Mutating a nanobody against a Sciscionella DUF190 protein

The target was a DUF190 domain-containing protein from Sciscionella, possibly a single domain of it.

Target sequence: MDTGEPGTRASIHLHDDDRCHGKPLFSEIVHRAAGEGLTGATVLHGCEGYGTSGALHTERLVSSWERMPVEVVLIDRPDRIAAFLDRIGPLITGCPVVLSEVRILRGARPAE

Starting nanobody: QVQLQESGGGLVQAGGSLRLSCAASGNTISDKYVGWYRQAPGKEREFVAGIEGGGPSYADSVKGRFTISRDNAKNTVYLQMNSLKPEDTAVYYCAAVDLSLLKTYWGQGTQVTVSS

The predicted pose of the binder on its target:
Amino acid sequence: MDTGEPGTRASIHLHDDDRCHGKPLFSEIVHRAAGEGLTGATVLHGCEGYGTSGALHTERLVSSWERMPVEVVLIDRPDRIAAFLDRIGPLITGCPVVLSEVRILRGARPAE
Amino acid sequence: QVQLQESGGGLVQAGGSLRLSCAASGNTISDKYVGWYRQAPGKEREFVAGIEGGGPSYADSVKGRFTISRDNAKNTVYLQMNSLKPEDTAVYYCAAVDLSLLKTYWGQGTQVTVSS
């Protein structure tokens, strides 16, 4: 019976206007994860939330200038996640990162 | 901080069995993910089996033949390898991952050779 491979889920919490050398930070994180061959990276754009500042961030406001929440989700082997987060540590210094133990099920339904 | 030492490798005929040990010193590994990986010549290191707080996991190629287990009193993780095949020939490495330090500790590896 396949119970899945052990993995680590990393959730990096940031905002859509966070920058890395003039480009969106969330995009830089994804590009670096892809360059290192991590299994996958997903960016989730939030529509409402708040963080450590206590300021409410919502797309429901009239102004489109509010900093919108973004979550970058990375899932891979525990050793690959640990190494990647260590390497990008300087880029995400102010970002909360949540780590979860997960099981990764692969090929549960083949194409066809 | 953590040093890992593999042992138990060797030469075995196809169909045979070996038990690998990964003994840890310097700190405990009972609270860490521990995995076995293997690397055949000319290939990338691949996952074989891992154990975490929720239990063991296995690569499809070894499922039913290999069993990973942990003895916390001895600070050691084992890989029981049964029904060995020539394609299991590789250097086997254990790794322990400390997510609080974002650090992976690797052993030096032990050679397993399965003759047909």

The target's site combined a strand surface (Glu5 to Thr8, Leu99 and Glu101 to Arg103) with a helix (Pro78, Asp79, Ala82, Leu85 and Asp86) preceded by Arg77. The nanobody's CDR2 loop faced the strands, CDR3 lay mainly along the helix, and CDR1 reached both.

Numbering is sequential along each chain and follows no antibody scheme. Every mutation was in the nanobody, and each mutant was built from and compared with the incumbent, the best design so far. All structures and effects on binding were computed, and none was measured.

1. Between V97S and the incumbent, the better predicted binder was the incumbent. Val97 in CDR3 had rested against target Pro78 and Asp79, whereas the mutant could not be placed reliably. Serine is smaller and polar, so it probably gave up useful nonpolar contact at the start of the helix.

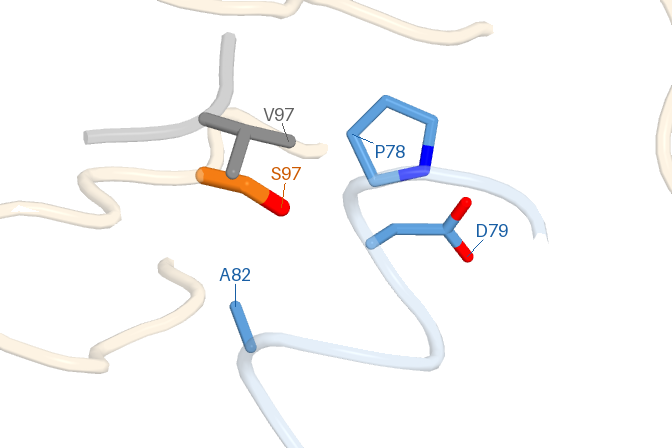
V97S beside target Pro78, Asp79 and Ala82, with the old side chain gray, the new one orange and the target blue, as in all close-ups. Dashes in these pictures mark polar contacts in a single prediction; a bond that most other predictions lack is treated as absent in the text.

2. With G53L, G55A and L102Q, predicted affinity fell. The CDR2 glycines had only grazed target Glu101 and Arg103, while Leu102 in CDR3 had lain along target Ala82, Leu85 and Asp86. No dependable complex emerged. Polar glutamine may have suited that helix face poorly, but the three effects could not be separated.

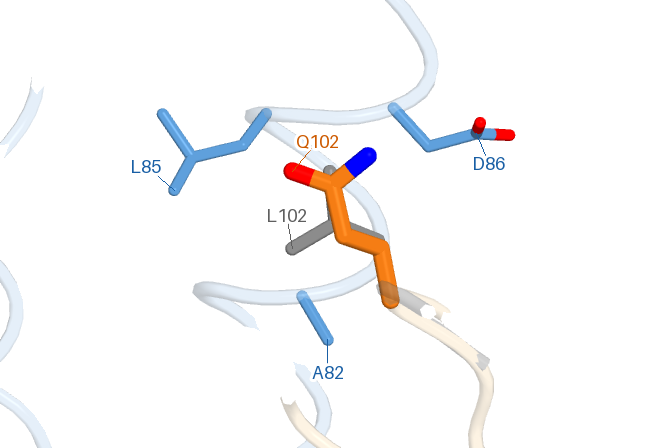
L102Q near target Ala82, Leu85 and Asp86, overlaid on the earlier pose.

3. E52Q with G53R improved predicted affinity, and this mutant became the incumbent. Glu52 in CDR2 had formed a salt bridge with target Arg103 but sat close to the like charge of target Glu101. Neutral Gln52 instead hydrogen-bonded to Glu101 and the target's Gly7 backbone, and touched its Pro6. Arg53 added a backbone hydrogen bond to Glu101. Relieving repulsion plausibly outweighed losing the salt bridge, though neither mutation was tested alone.

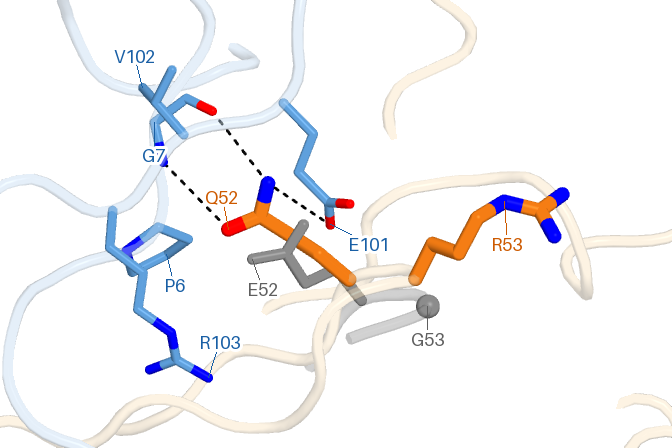
E52Q and G53R with target Pro6, Gly7, Glu101, Val102 and Arg103.

4. G54W against the incumbent gave the predicted advantage to the incumbent. The backbone of Gly54 in CDR2 had hydrogen-bonded to target Glu101 and Arg103. Tryptophan lay against target Val102 and Arg103 and bonded to the Val102 backbone, but the nanobody shifted. It gained contacts with target Arg77 and Asp79, while Arg53 lost its backbone bond and other contacts with target Pro6 and Leu99 lapsed. Accommodating the large ring apparently cost more than it returned.

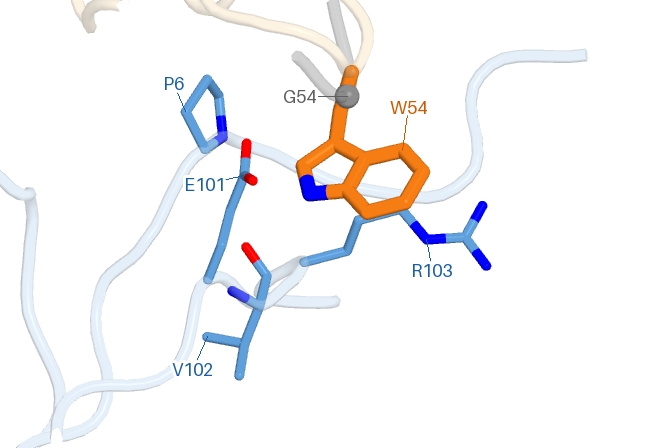
G54W near target Glu101, Val102 and Arg103, with the old binder overlaid on the new pose.

5. Of the Y33Q, V97W mutant and the incumbent, the incumbent was by far the better predicted binder. Tyr33 in CDR1 had spanned target Pro6 and Pro78, with Val97 also meeting Pro78. The mutant's position was uncertain. Removing one ring may have left a gap, and adding another may have crowded the helix.

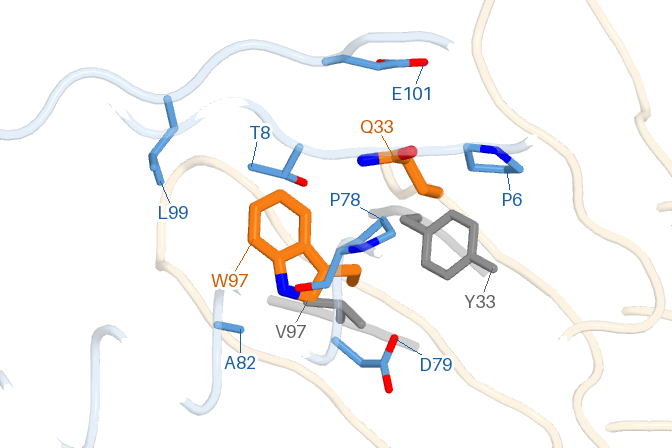
Y33Q and V97W near target Pro6, Pro78, Asp79 and Ala82.

6. For Y33L with G54D, predicted affinity dropped sharply. No trustworthy model showed what replaced Tyr33's proline contacts or Gly54's backbone bonds. Leucine lacks the flat face that aromatic rings offer prolines, and aspartate may have restored repulsion near target Glu101.

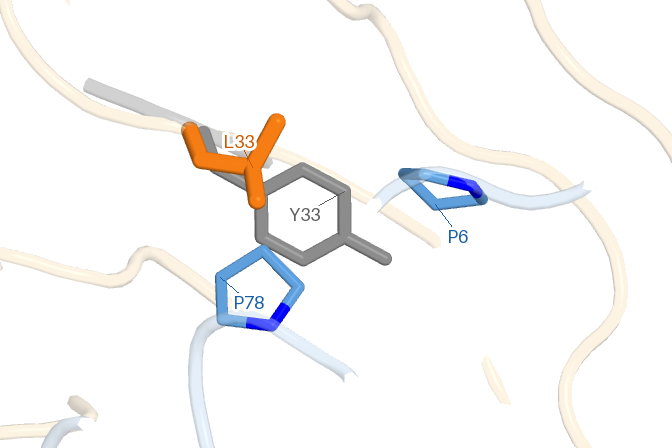
Y33L near target Pro6 and Pro78, overlaid on the earlier pose.

7. L102M compromised predicted affinity. Methionine kept leucine's contacts with target Leu85 and Asp86 but lost the one with Ala82. Framework Tyr37 gained a hydrogen bond to target Asp79, while Thr104 in CDR3 lost touch with that residue. Both side chains are hydrophobic, so leucine's branched shape seemed to fit the helix better.

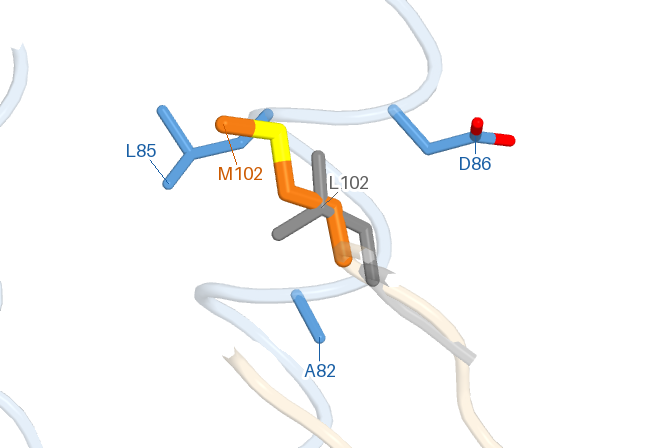
L102M against target Ala82, Leu85 and Asp86.

8. Y33M against the incumbent left the incumbent far ahead in predicted binding. The mutant had no well-defined placement on the target. This single mutation suggested that a flexible hydrophobic chain could not replace the tyrosine between target Pro6 and Pro78.

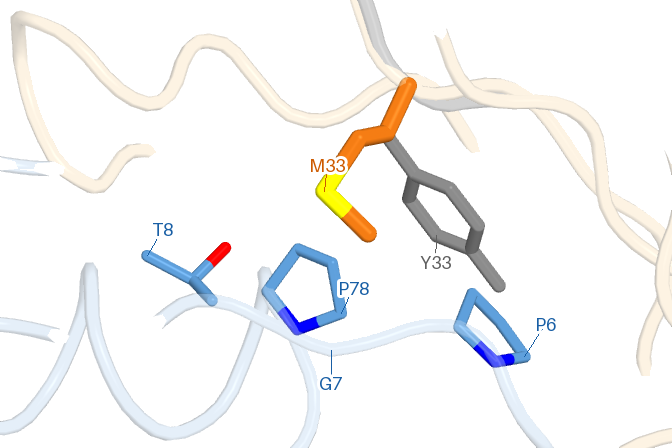
Y33M near target Pro6, Gly7, Thr8 and Pro78, overlaid on the earlier pose.

9. Between G54P and the incumbent, the much better predicted binder was the incumbent. The mutant yielded no credible complex. Proline restricts the backbone and lacks an amide hydrogen, either of which could have disrupted the bonds Gly54 made to target Glu101 and Arg103.

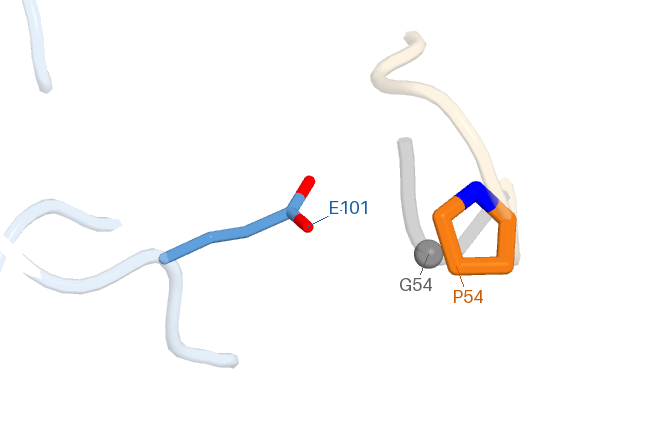
G54P near target Glu101, overlaid on the earlier pose.

10. With Y33F, V97M and L102Y, predicted affinity fell steeply. The original residues had together covered target Pro6 and the helix from Pro78 to Asp86, and the new contacts could not be established. Phenylalanine kept the ring, but with two larger CDR3 side chains alongside, the loss could not be pinned on the missing hydroxyl.

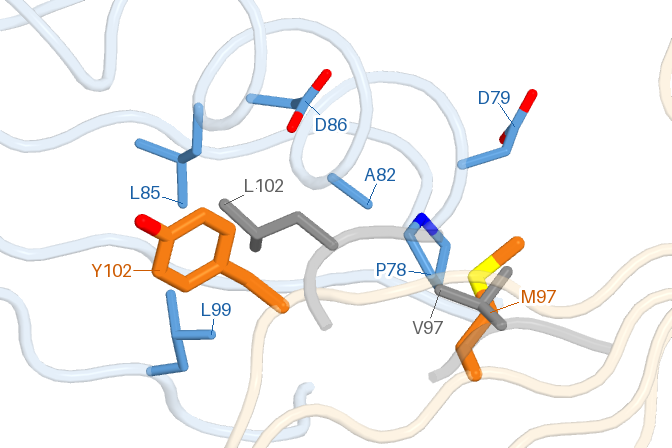
V97M and L102Y near target Pro78, Asp79, Ala82, Leu85 and Asp86.

11. S57V, L99F and T104S together severely compromised predicted affinity. Ser57 in CDR2 had touched target Glu5 and hydrogen-bonded to target Arg103. In CDR3, Leu99 had nestled against the target's Thr8, Ala82 and Leu99, and Thr104 against its Asp79. The model did not settle on a placement. Valine could not supply serine's side-chain bond, and phenylalanine may have been too bulky.

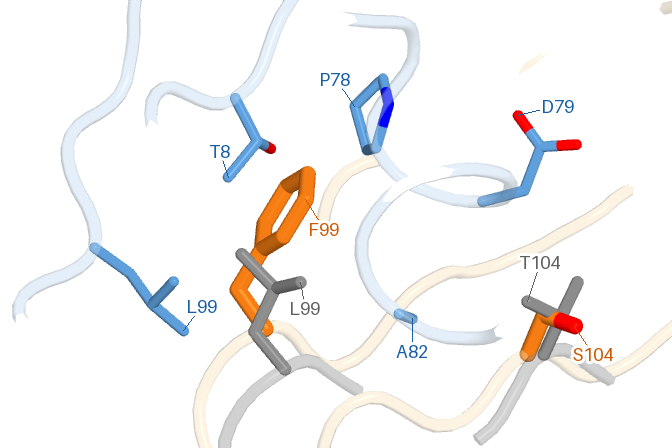
L99F and T104S near target Thr8, Asp79, Ala82 and Leu99, overlaid on the earlier pose.

12. G54E, S57V and L99F against the incumbent gave the incumbent a large predicted advantage, again without a reliable complex. Keeping Thr104 did not rescue the shared S57V and L99F pair, although the new glutamate, probably near target Glu101, could have been a liability itself.

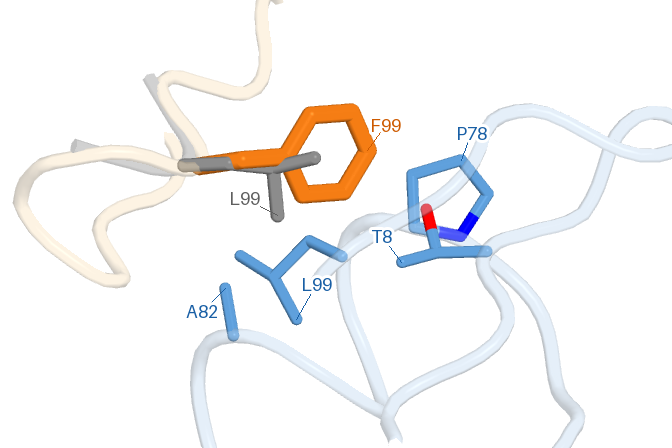
L99F near target Thr8, Pro78, Ala82 and Leu99, overlaid on the earlier pose.

13. Of S57R and the incumbent, the incumbent was the far stronger predicted binder. The mutant's orientation was unresolved. Arginine might have paired with target Glu5, but it also put a long, positive side chain where serine had bonded to target Arg103, inviting crowding and repulsion.

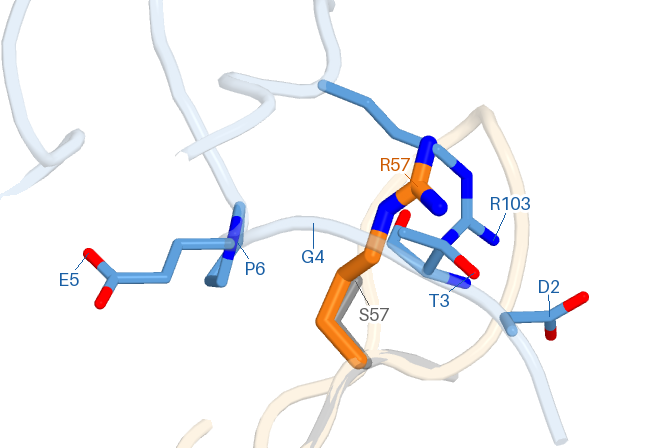
S57R near target Glu5, Pro6 and Arg103, overlaid on the earlier pose.

14. For Y58F, L102K and T104Y, predicted affinity declined greatly. Tyr58 in CDR2 had touched target Met1, while Leu102 and Thr104 had met the helix. No convincing arrangement replaced these contacts. Lysine's charge may have been unwelcome beside target Ala82 and Leu85, despite nearby Asp86, but no single cause was isolated.

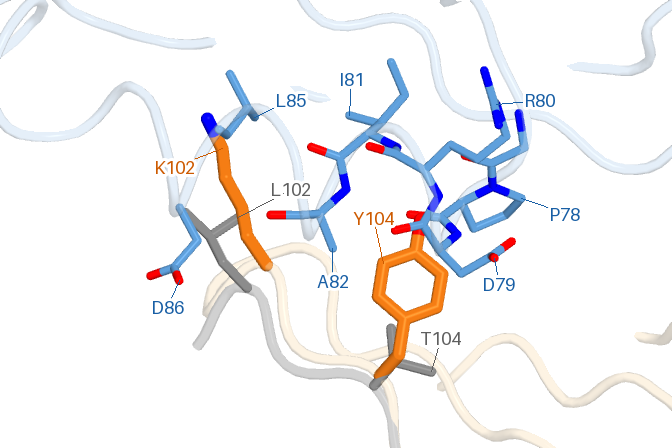
L102K and T104Y near target Asp79, Ala82, Leu85 and Asp86, overlaid on the earlier pose.

15. Y33G badly compromised predicted affinity and left the binding geometry in doubt. Glycine removed the whole side chain that had joined target Pro6 and Pro78, supporting the idea that tyrosine anchored the nanobody between strand and helix.

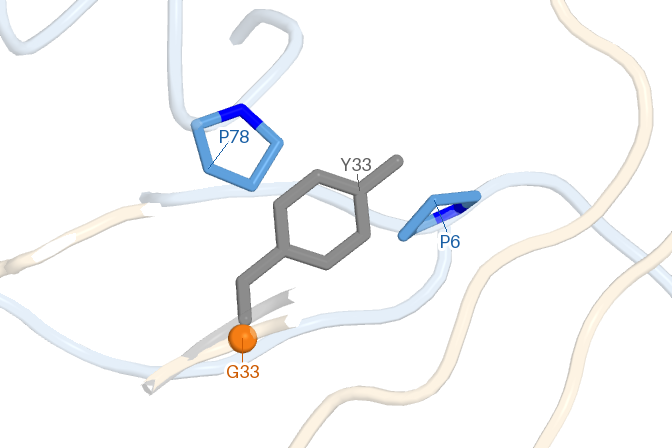
Y33G near target Pro6 and Pro78, overlaid on the earlier pose.

16. G55A against the incumbent gave the predicted advantage to the mutant, which became the new incumbent. Gly55 had only brushed target Asp2 and Arg103, whereas alanine settled against target Pro6 and Arg103, probably filling a small gap. The nanobody shifted, bringing Tyr33 and Tyr37 to target Asp79 and moving framework Phe47 from target Pro6 to Arg77. Arg53 lost its backbone bond, and Val97 left target Pro78. G54W had caused similar changes with the opposite outcome, so the shift alone did not explain the gain. Mutant 2 had also carried G55A, showing how a combination can hide a useful mutation.

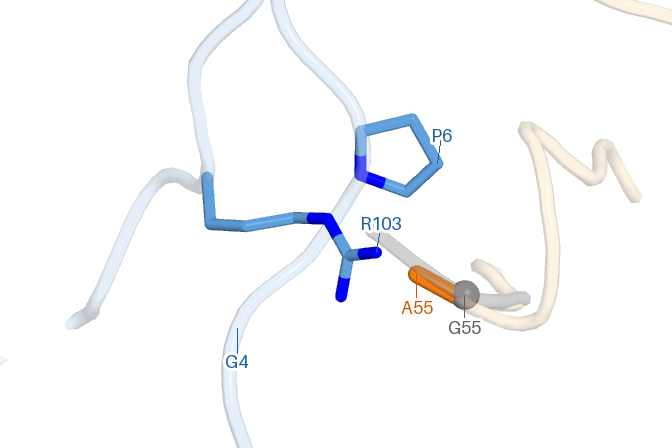
G55A with target Gly4, Pro6 and Arg103, with the old binder overlaid on the new pose.

17. Between the S57K, L102M mutant and the incumbent, the incumbent was the better predicted binder by a wide margin. Ser57 had touched target Glu5, and Leu102 target Leu85 and Asp86, but the mutant could not be positioned with confidence. L102M had already hurt alone, and lysine echoed the long, positive side chain of S57R, so both may have contributed.

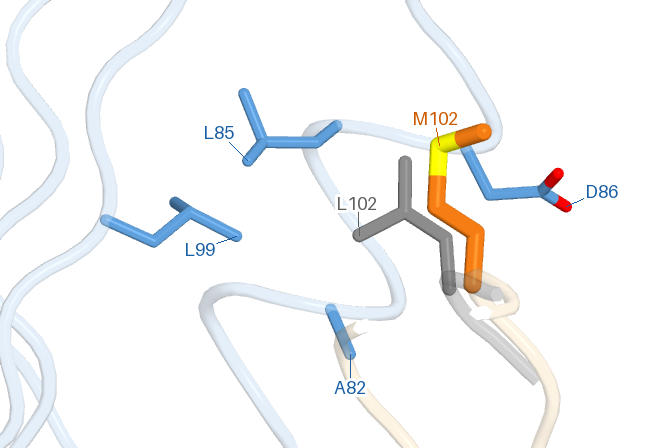
L102M near target Ala82, Leu85 and Asp86, overlaid on the earlier pose.

18. With G54N, P56K and S57I, predicted affinity rose, and all three CDR2 mutations were kept. Gly54 no longer had a steady contact in the incumbent, and asparagine supplied a hydrogen bond to target Arg103. Lys56, like the proline before it, only skimmed target Gly4 to Pro6. Ile57 extended serine's contact with target Glu5 to Pro6 and Arg77. Ala55 also reached Glu5, while Gln52 lost its hydrogen bond to target Glu101. The new bond and wider nonpolar contact were plausible contributors, but neither was isolated.

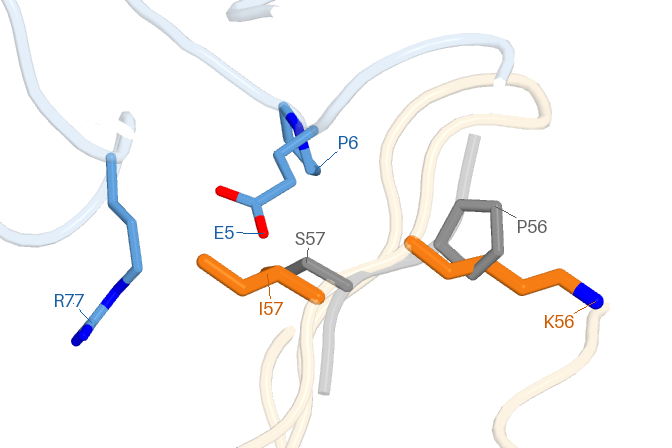
P56K and S57I near target Glu5, Pro6 and Arg77.

Mutant 18 was the best design overall, carrying E52Q, G53R, G54N, G55A, P56K and S57I. It was predicted to bind far better than the starting nanobody, with moderate confidence in its modelled interface.

Final nanobody: QVQLQESGGGLVQAGGSLRLSCAASGNTISDKYVGWYRQAPGKEREFVAGIQRNAKIYADSVKGRFTISRDNAKNTVYLQMNSLKPEDTAVYYCAAVDLSLLKTYWGQGTQVTVSS

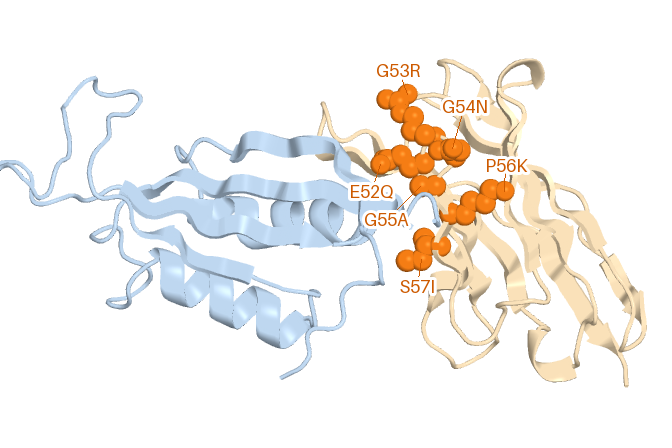
The final complex, with the target pale blue, the nanobody pale orange and the mutated side chains as orange spheres.

Against this target, the predictions favored keeping the nanobody's contacts with the helix and refining CDR2. Tyr33 spanned target Pro6, Pro78 and Asp79, and every mutant replacing it fared far worse. Val97, Leu99 and Leu102 offered branched hydrophobic side chains to the helix and target Thr8, while Tyr37 bonded to target Asp79 and Phe47 met target Arg77.

In CDR2, the predictions favored neutral Gln52 and positive Arg53 beside target Glu101, with Arg53 forming a salt bridge in the final model. They also favored small Ala55 against target Pro6 and, as part of a combination, polar Asn54 at target Arg103 and hydrophobic Ile57 over target Glu5, Pro6 and Arg77. Single mutations argued against tryptophan or proline at nanobody position 54, arginine at 57, serine at 97 and methionine at 102. Combined mutations suggested, less firmly, avoiding acidic residues near target Glu101 and larger side chains in CDR3.